The target was a PTS EIIB type-3 domain-containing protein from the Bacillus cereus group, possibly a single domain of it, with the sequence: MSQENNISSVISKNLETANILVVGGHNIWHERIKNNLPNALTLSQGENNIDSHSIRNMDIICVETTFMNHPVYNKIKKLNIDIPIVYTKVQQDVDDLLLELSKLV

The starting design was a 72-residue minibinder with the sequence: GASESYMEITIEVPPVDDDLESAARLIFRVSSFLLDFGVDGEAIYEIADKIFKNPGERLEFNFRVPRSKILQ

A model of the two together, with the target as the first chain:
């Protein structure tokens, strides 16, 4: 109980002031992002209204590859930015799936 | 029941410059983001250590995180 809560609070406040861009993903993903990172800018698939200056001012860029926003991602890559990029992909563990299916026969 | 799905997370970290404040700010922001995405604190310390010890290098890290741990 000592200082863990204080450290977590400092980390949360730092992230709350960060300029975070979330590119891609469906509406459910963006609602989870907004609930946890309310100041994040989200651009779902098909939302491509962002200029180069705004991208270069981001502190972190998160690219959801399951529902890729190709126009914005391509723009990000062309800018050759010095910003951390986090790629996320939702996966099912195939071995676990096959095991579960085998229990049904 | 159904098996647990997971999220594969890959982070590309740009080269940090010699400026200690800039490096620390980047490390804090990367660490904060990964913590919210359920990455274990031990792995985050390892990432921070590698970023700090390899200035000027572009680094890449990959994790698999159960979806139940993401954005709790």

The site on the target comprised a strand from Ile85 to Gln91, the loops at either end, and an adjoining surface that included Leu15, Ile20, Trp29, Arg32, Asp59 and Ile60. The binder's first strand paired with this target strand, while its first helix and C-terminal loop lay on the adjoining surface. All structures and effects described here were predicted by a structural model and, however plausible, remain unverified. Each variant was made from, and compared with, the best binder so far, termed the reference.

When p.Arg67Leu was made in the starting binder, predicted binding to the target fell sharply. Arg67, in the C-terminal loop, had rested against target Val90, close to the like charge of target Arg32. Leucine might have been expected to relieve that repulsion and suit the valine, but the variant could not be placed reliably on the target, and the original contacts did not explain the loss.

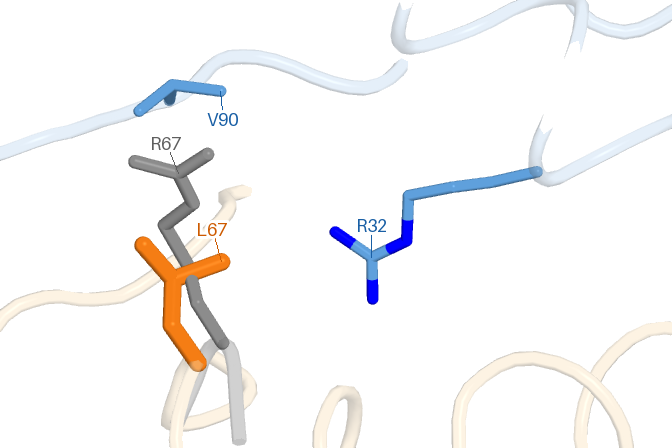
The p.Arg67Leu mutation overlaid on the reference pose near target Arg32 and Val90, with the old side chain in gray, the new in orange and target residues in blue. Only one of the repeated predictions is pictured each time, with dashes for its possible hydrogen bonds; the discussion ignores those that don't recur across predictions.

Together, p.Ser32Gly, p.Asp36Leu and p.Phe52Ala rendered the binder far less potent in predicted binding. In the first helix, Ser32 had touched target Leu15, and Asp36 had grazed target Leu15 and Leu37; Phe52, in the second helix, had no lasting target contact. No dependable complex emerged. Glycine may have loosened the helix, or removing the phenylalanine may have weakened the fold, but the effects could not be separated.

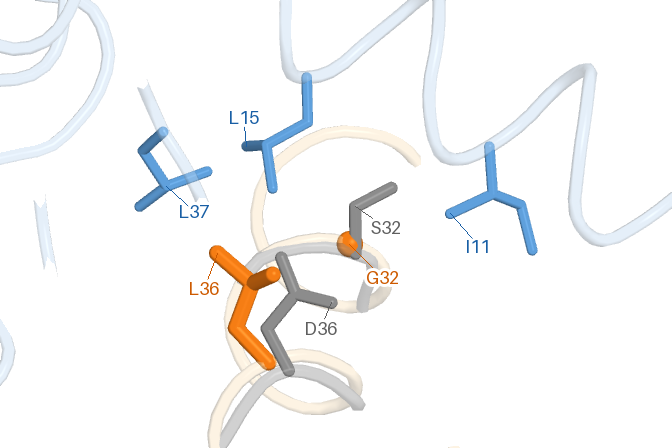
The p.Ser32Gly and p.Asp36Leu mutations overlaid on the reference pose, with target Ile11, Leu15 and Leu37.

With p.Gly1Ser and p.Arg67Leu, the binder ended up binding much worse in the model. Gly1, at the N-terminus, had formed no stable contact with the target, and the binding mode was again uncertain. Serine there evidently did not rescue the leucine at position 67.

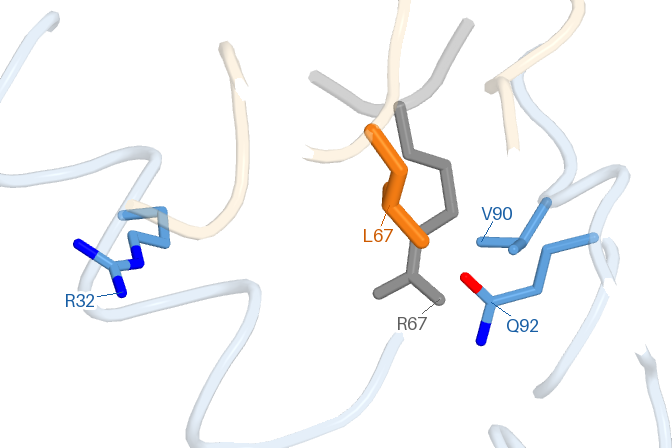
The p.Arg67Leu mutation with target Arg32, Val90 and Gln92.

After p.Ser31Ala, the reference was predicted to remain the better binder. Ser31 lay in the first helix without consistently touching the target, and alanine normally suits a helix well. The variant nevertheless lacked a well-defined pose, for reasons the contacts did not reveal.

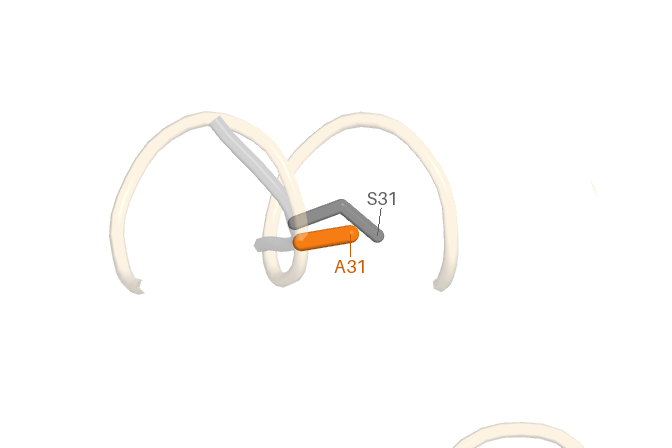
The p.Ser31Ala mutation, with no target residue near enough to be drawn.

On introducing p.Tyr6Asn and p.Arg29Asn, computed binding went down. Tyr6, in the first strand, had hydrogen-bonded to target Gln91 and lain across target residues Gln91 to Asp93. Arg29, in the first helix, had formed a salt bridge with target Asp59 and touched target Ala18 and Ile60. The new contacts could not be established, but a short, neutral asparagine would supply neither the broad ring nor the long, charged side chain.

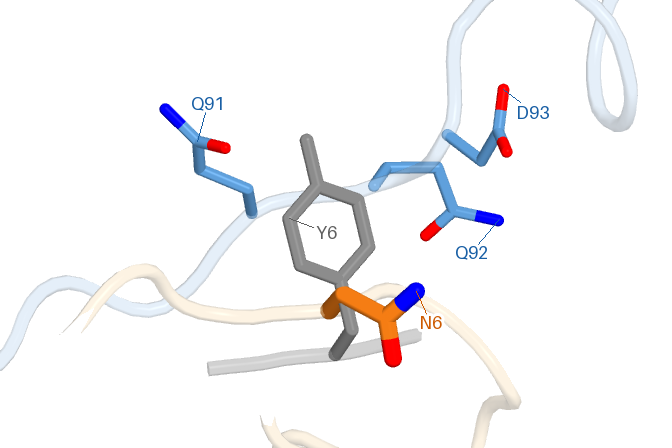
The p.Tyr6Asn mutation overlaid on the reference pose, with target Gln91, Gln92 and Asp93.

The combination of p.Glu12Ser, p.Arg58Trp and p.Leu71Glu greatly reduced the binder's predicted potency. Glu12 had paired with the backbone of target Ile85 and hydrogen-bonded to target Tyr87, while Arg58 had formed a loop salt bridge with target Asp82. Leu71 had nestled among target Trp29, Arg32, Ile33 and Asn36. No convincing pose remained, and shortening the first side chain, neutralizing the second or placing an acid against a partly hydrophobic patch could each have contributed.

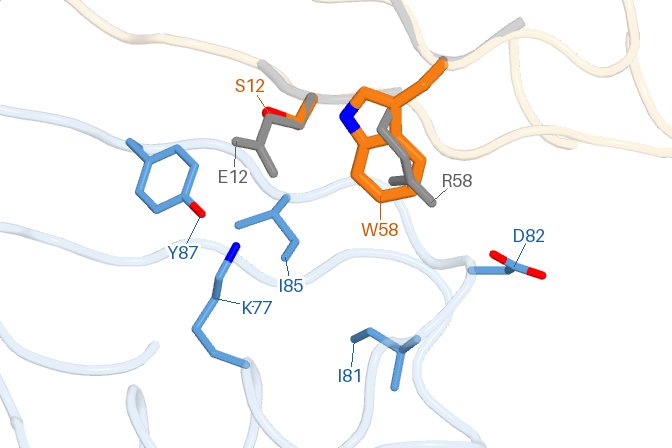
The p.Glu12Ser and p.Arg58Trp mutations overlaid on the reference pose, with target Lys77, Ile81, Asp82, Ile85 and Tyr87.

As for p.Glu8Asp, p.Gly41Lys and p.Ile70Val, the binder ended up with far better predicted binding. Asp8 retained the backbone pairing with target Lys89, and additionally packed against and hydrogen-bonded to target Gln91, with which Tyr6 now kept only its backbone bond. The shorter acid apparently held its polar group at a suitable distance from the glutamine.

In the C-terminal loop, Val70 stayed on target Trp29 and gained a backbone hydrogen bond to target Arg32, perhaps because a smaller side chain let the loop settle closer. Binder Phe37 also reached target Cys62. Lys41, in the second helix, remained clear of the target, although replacing glycine may have steadied that helix. No single mutation could be credited, and all three passed into the new reference.

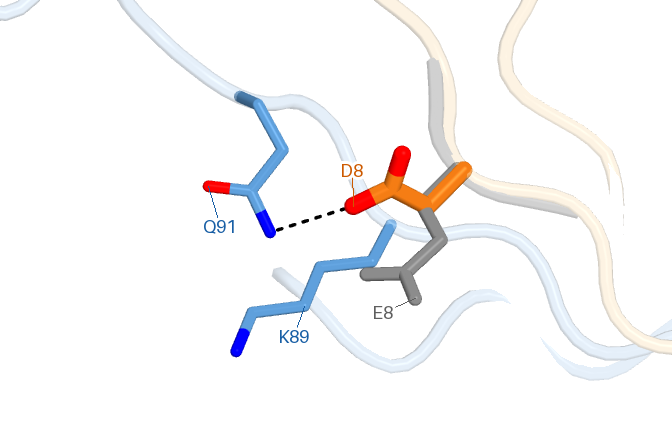
The p.Glu8Asp mutation with target Lys89 and Gln91.

Once p.Phe33Ala was made, the reference was by far the better binder in the model. Phe33 had projected from the first helix into a hydrophobic pocket lined by target Ile20, Leu37, Ile60, Cys62 and Val86. A methyl group could not fill that space, and the variant had no reliable bound position. Because this mutation was tested alone, it pointed to the ring as a principal anchor.

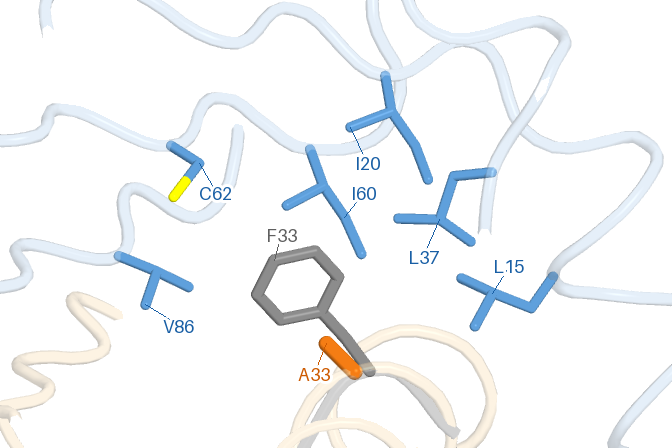
The p.Phe33Ala mutation overlaid on the reference pose, with target Leu15, Ile20, Leu37, Ile60, Cys62 and Val86.

When p.Asp36Pro was introduced, predicted binding went up. Asp36 had only brushed target Leu37, and Pro36 made similarly faint contact with target Leu15. Binder Ser32 gained contact with target Asn14, while Phe37 lost its contact with target Cys62. These small shifts hardly accounted for the gain. Removing an acid from beside the leucines may have helped, although the earlier Leu36, accompanied by other mutations, had shown no such benefit. Pro36 was carried forward.

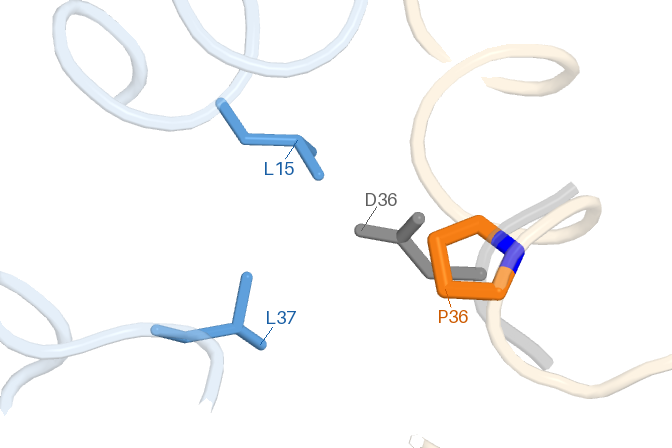
The p.Asp36Pro mutation with target Leu15 and Leu37.

The pair p.Phe28Ile and p.Arg67Leu rendered the binder more potent in the prediction. Phe28, in the first helix, had lain against target Val10 and Asn14, whereas Ile28 scarcely reached the asparagine. Leu67 preserved the contact with target Val90 without bringing a positive charge near target Arg32. That relief was a plausible benefit, but the same mutation had been strongly unfavorable in the starting design. Either its effect depended on the other changes, or Ile28 supplied the gain in a way the contacts did not show. Both entered the reference.

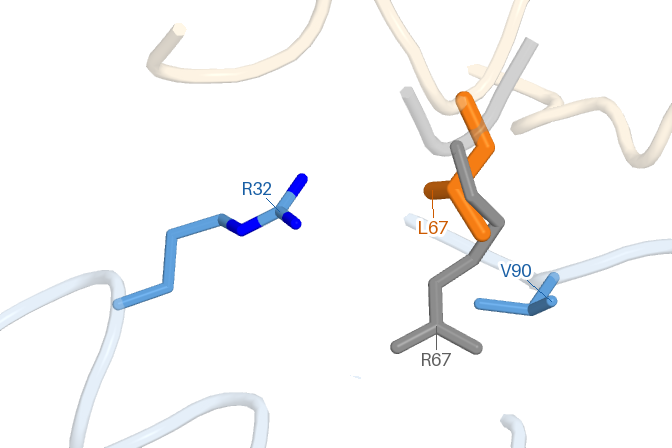
The p.Arg67Leu mutation with target Arg32 and Val90.

With p.Asp17Pro and p.Phe37Met, the binder was predicted to bind about as well as before. Loop position 17 stayed off the target with either residue. Met37 took over the packing of Phe37 against target Trp29, and binder Leu67 gained a backbone hydrogen bond to target Arg32. The reference was retained.

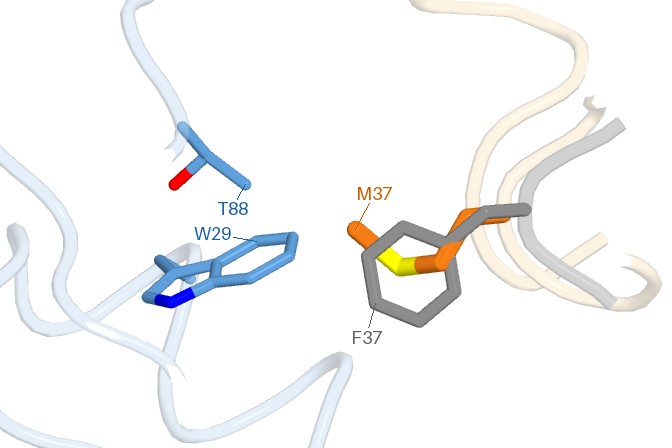
The p.Phe37Met mutation with target Trp29 and Thr88.

After p.Pro14Leu, p.Phe37Trp and p.Leu71Trp, the reference remained much the stronger predicted binder. Pro14 had fitted against the target loop of Asp82, Ile83 and Pro84, while Phe37 and Leu71 had both touched target Trp29. The model found no trustworthy arrangement for the variant. The added indole rings may have crowded that tryptophan, or the binder loop may have needed the compact, rigid proline.

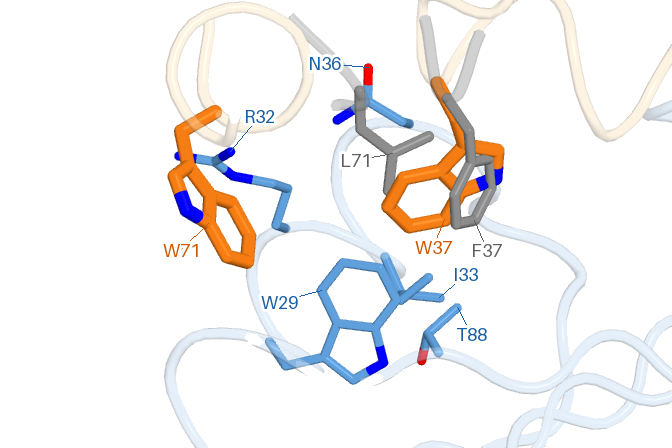
The p.Leu71Trp and p.Phe37Trp mutations overlaid on the reference pose, with target Trp29, Arg32, Ile33, Asn36 and Thr88.

When p.Phe37Met was made alone, computed binding stayed essentially level. Methionine again lay against target Trp29, suggesting that this contact called for a hydrophobic surface but not necessarily an aromatic one. Elsewhere, binder Arg29 gained contact with target Ile60, and Glu12 lost its hydrogen bond to target Tyr87. Phe37 was kept.

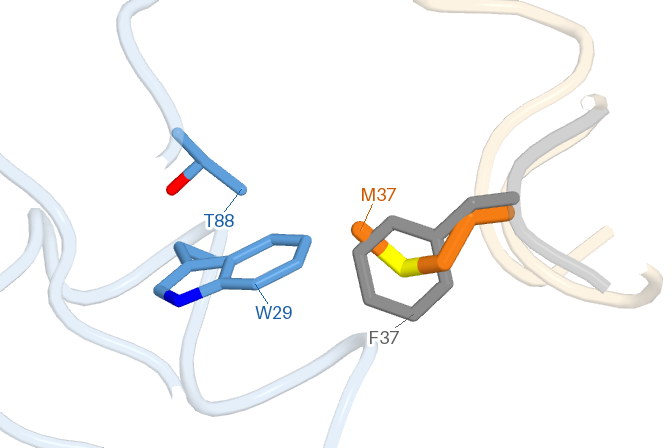
The p.Phe37Met mutation beside target Trp29 and Thr88.

Combining p.Met7Tyr, p.Asp8Glu and p.Glu12Ile made the binder far less potent in the model. All three lay in the pairing strand, where Met7 had contacted target Trp29 and Thr88, Asp8 had engaged target Lys89 and Gln91, and Glu12 had met target Ile85 and Tyr87. The resulting pose was uncertain. Tyrosine may have been too bulky, glutamate had not bonded to target Gln91 in the starting design, and isoleucine offered no polar group to the target tyrosine.

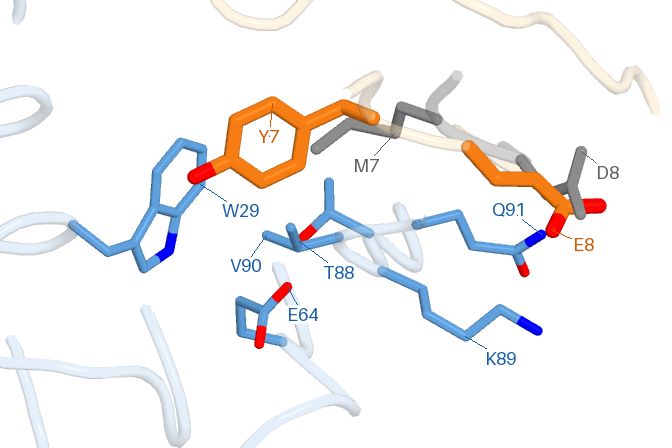
The p.Met7Tyr and p.Asp8Glu mutations with target Trp29, Glu64 and Thr88 to Gln91.

As for p.Gly1Ser alone, the binder ended up with much the same predicted binding. Gly1 had only skimmed target Leu99, Glu100 and Lys103, and Ser1 made no persistent contact. The terminal residue seemed to contribute little, and the reference was unchanged.

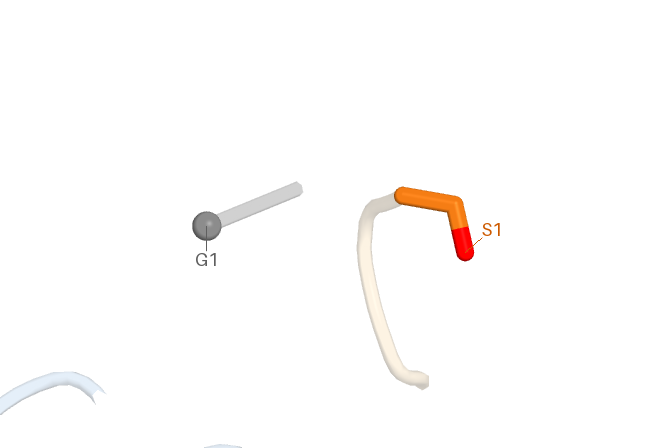
The p.Gly1Ser mutation, with the old binder overlaid on the new pose and no target residue near enough to be drawn.

Following p.Glu12Phe, p.Ile28Trp and p.Arg29Phe, the reference was predicted to be the better binder by a wide margin. Phenylalanine could reproduce neither the side-chain hydrogen bond of Glu12 to target Tyr87 nor the salt bridge of Arg29 to target Asp59, and tryptophan added bulk where Ile28 had just reached target Asn14. With no credible pose, the cause remained open, although aromatic rings seemed poorly matched to these polar partners.

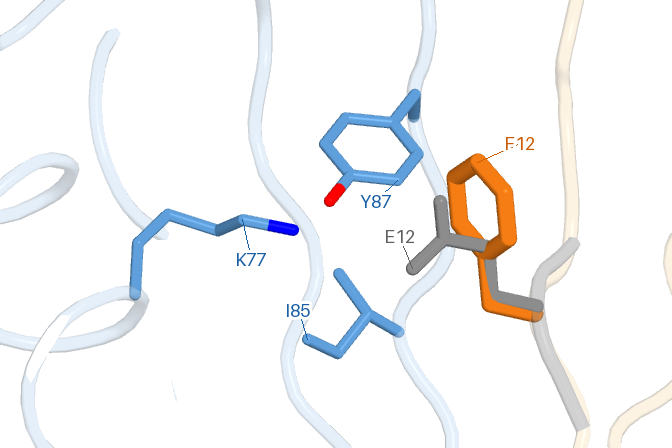
The p.Glu12Phe mutation overlaid on the reference pose, with target Lys77, Ile85 and Tyr87.

When p.Ala2Lys and p.Pro14Tyr were introduced, modelled binding dropped steeply. Position 2 remained away from the target, but Tyr14 lost the proline's contacts with target Asp82, Ile83 and Pro84, and the binder shifted. Its Thr10 no longer packed against target Tyr87, Glu12 lost its hydrogen bond to that residue, and Val30 left target Pro84. New contacts of Arg29 with target Pro84, and of Pro36 with target Asn36 and Leu37, did not compensate. Loss of the proline was the likelier cause, consistent with the earlier Leu14 variant, although neither isolated it.

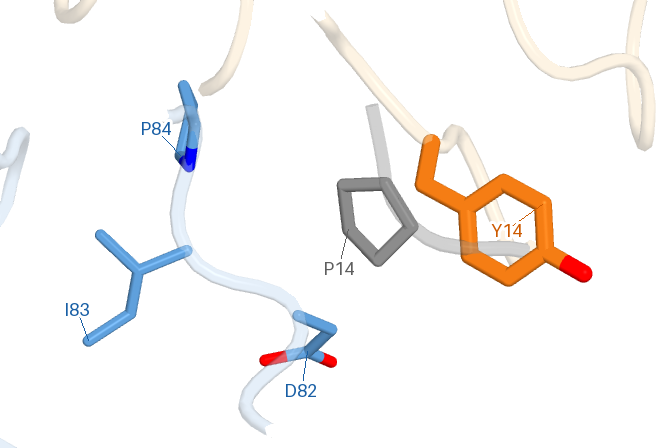
The p.Pro14Tyr mutation with target Asp82, Ile83 and Pro84.

The p.Pro36Arg mutation rendered the binder neither more nor less potent in predicted binding. Where Pro36 had grazed target Ile11 and Leu15, Arg36 packed against the leucine and hydrogen-bonded to target Asn36, while binder Phe37 regained target Cys62. The added contacts brought no clear advantage, so Pro36 stayed. That such different residues performed alike suggested that the earlier gain owed more to removing aspartate than to proline itself.

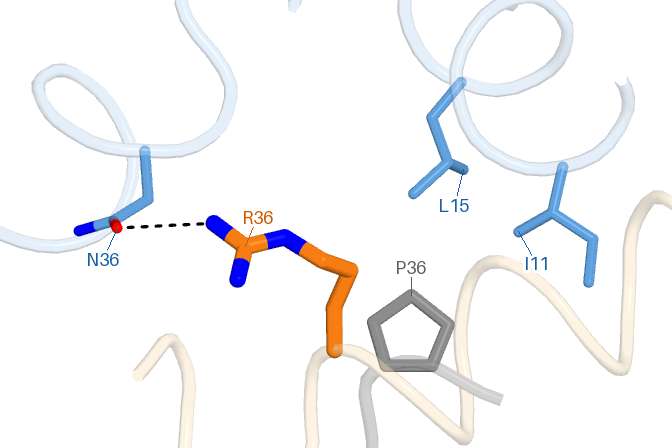
The p.Pro36Arg mutation with target Ile11, Leu15 and Asn36.

The best design overall carried p.Glu8Asp, p.Phe28Ile, p.Asp36Pro, p.Gly41Lys, p.Arg67Leu and p.Ile70Val. It had a confidently modelled interface and was predicted to bind far better than the starting design.

Its sequence was: GASESYMDITIEVPPVDDDLESAARLIIRVSSFLLPFGVDKEAIYEIADKIFKNPGERLEFNFRVPLSKVLQ

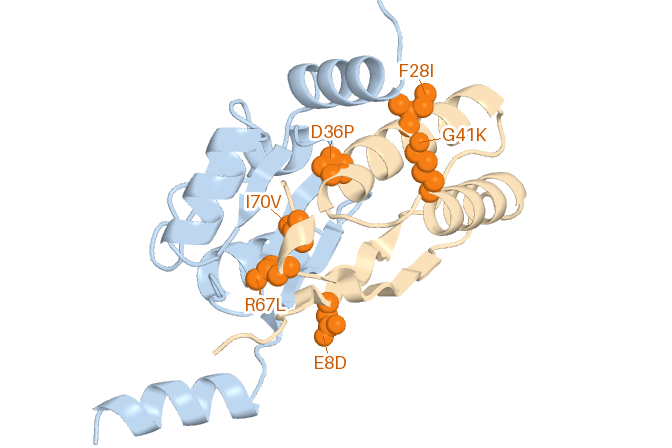
The final complex, with the target in pale blue, the binder in pale orange and side chains differing from the start as orange spheres.

Overall, the predictions favored a binder whose residues 6, 8, 10 and 12 paired with the target strand, with a short acid at position 8 facing target Gln91 and glutamate at 12 beside target Tyr87. A large hydrophobic side chain at 33, filling the pocket around target Ile20, Ile60 and Val86, had the most direct support. Grouped mutations supported, less firmly, proline at 14 against the target loop and arginines at 29 and 58 opposite target Asp59 and Asp82. Around target Trp29, the favored residues were hydrophobic and no larger than phenylalanine: Met7, Phe37 or Met37, Val70 and Leu71. Position 36 did better with proline or arginine than with aspartate, whereas leucine at 67 was favored only alongside other changes. The predictions argued against emptying the pocket, replacing Pro14, giving up the salt bridges, and introducing bulky rings or an acid beside target Trp29.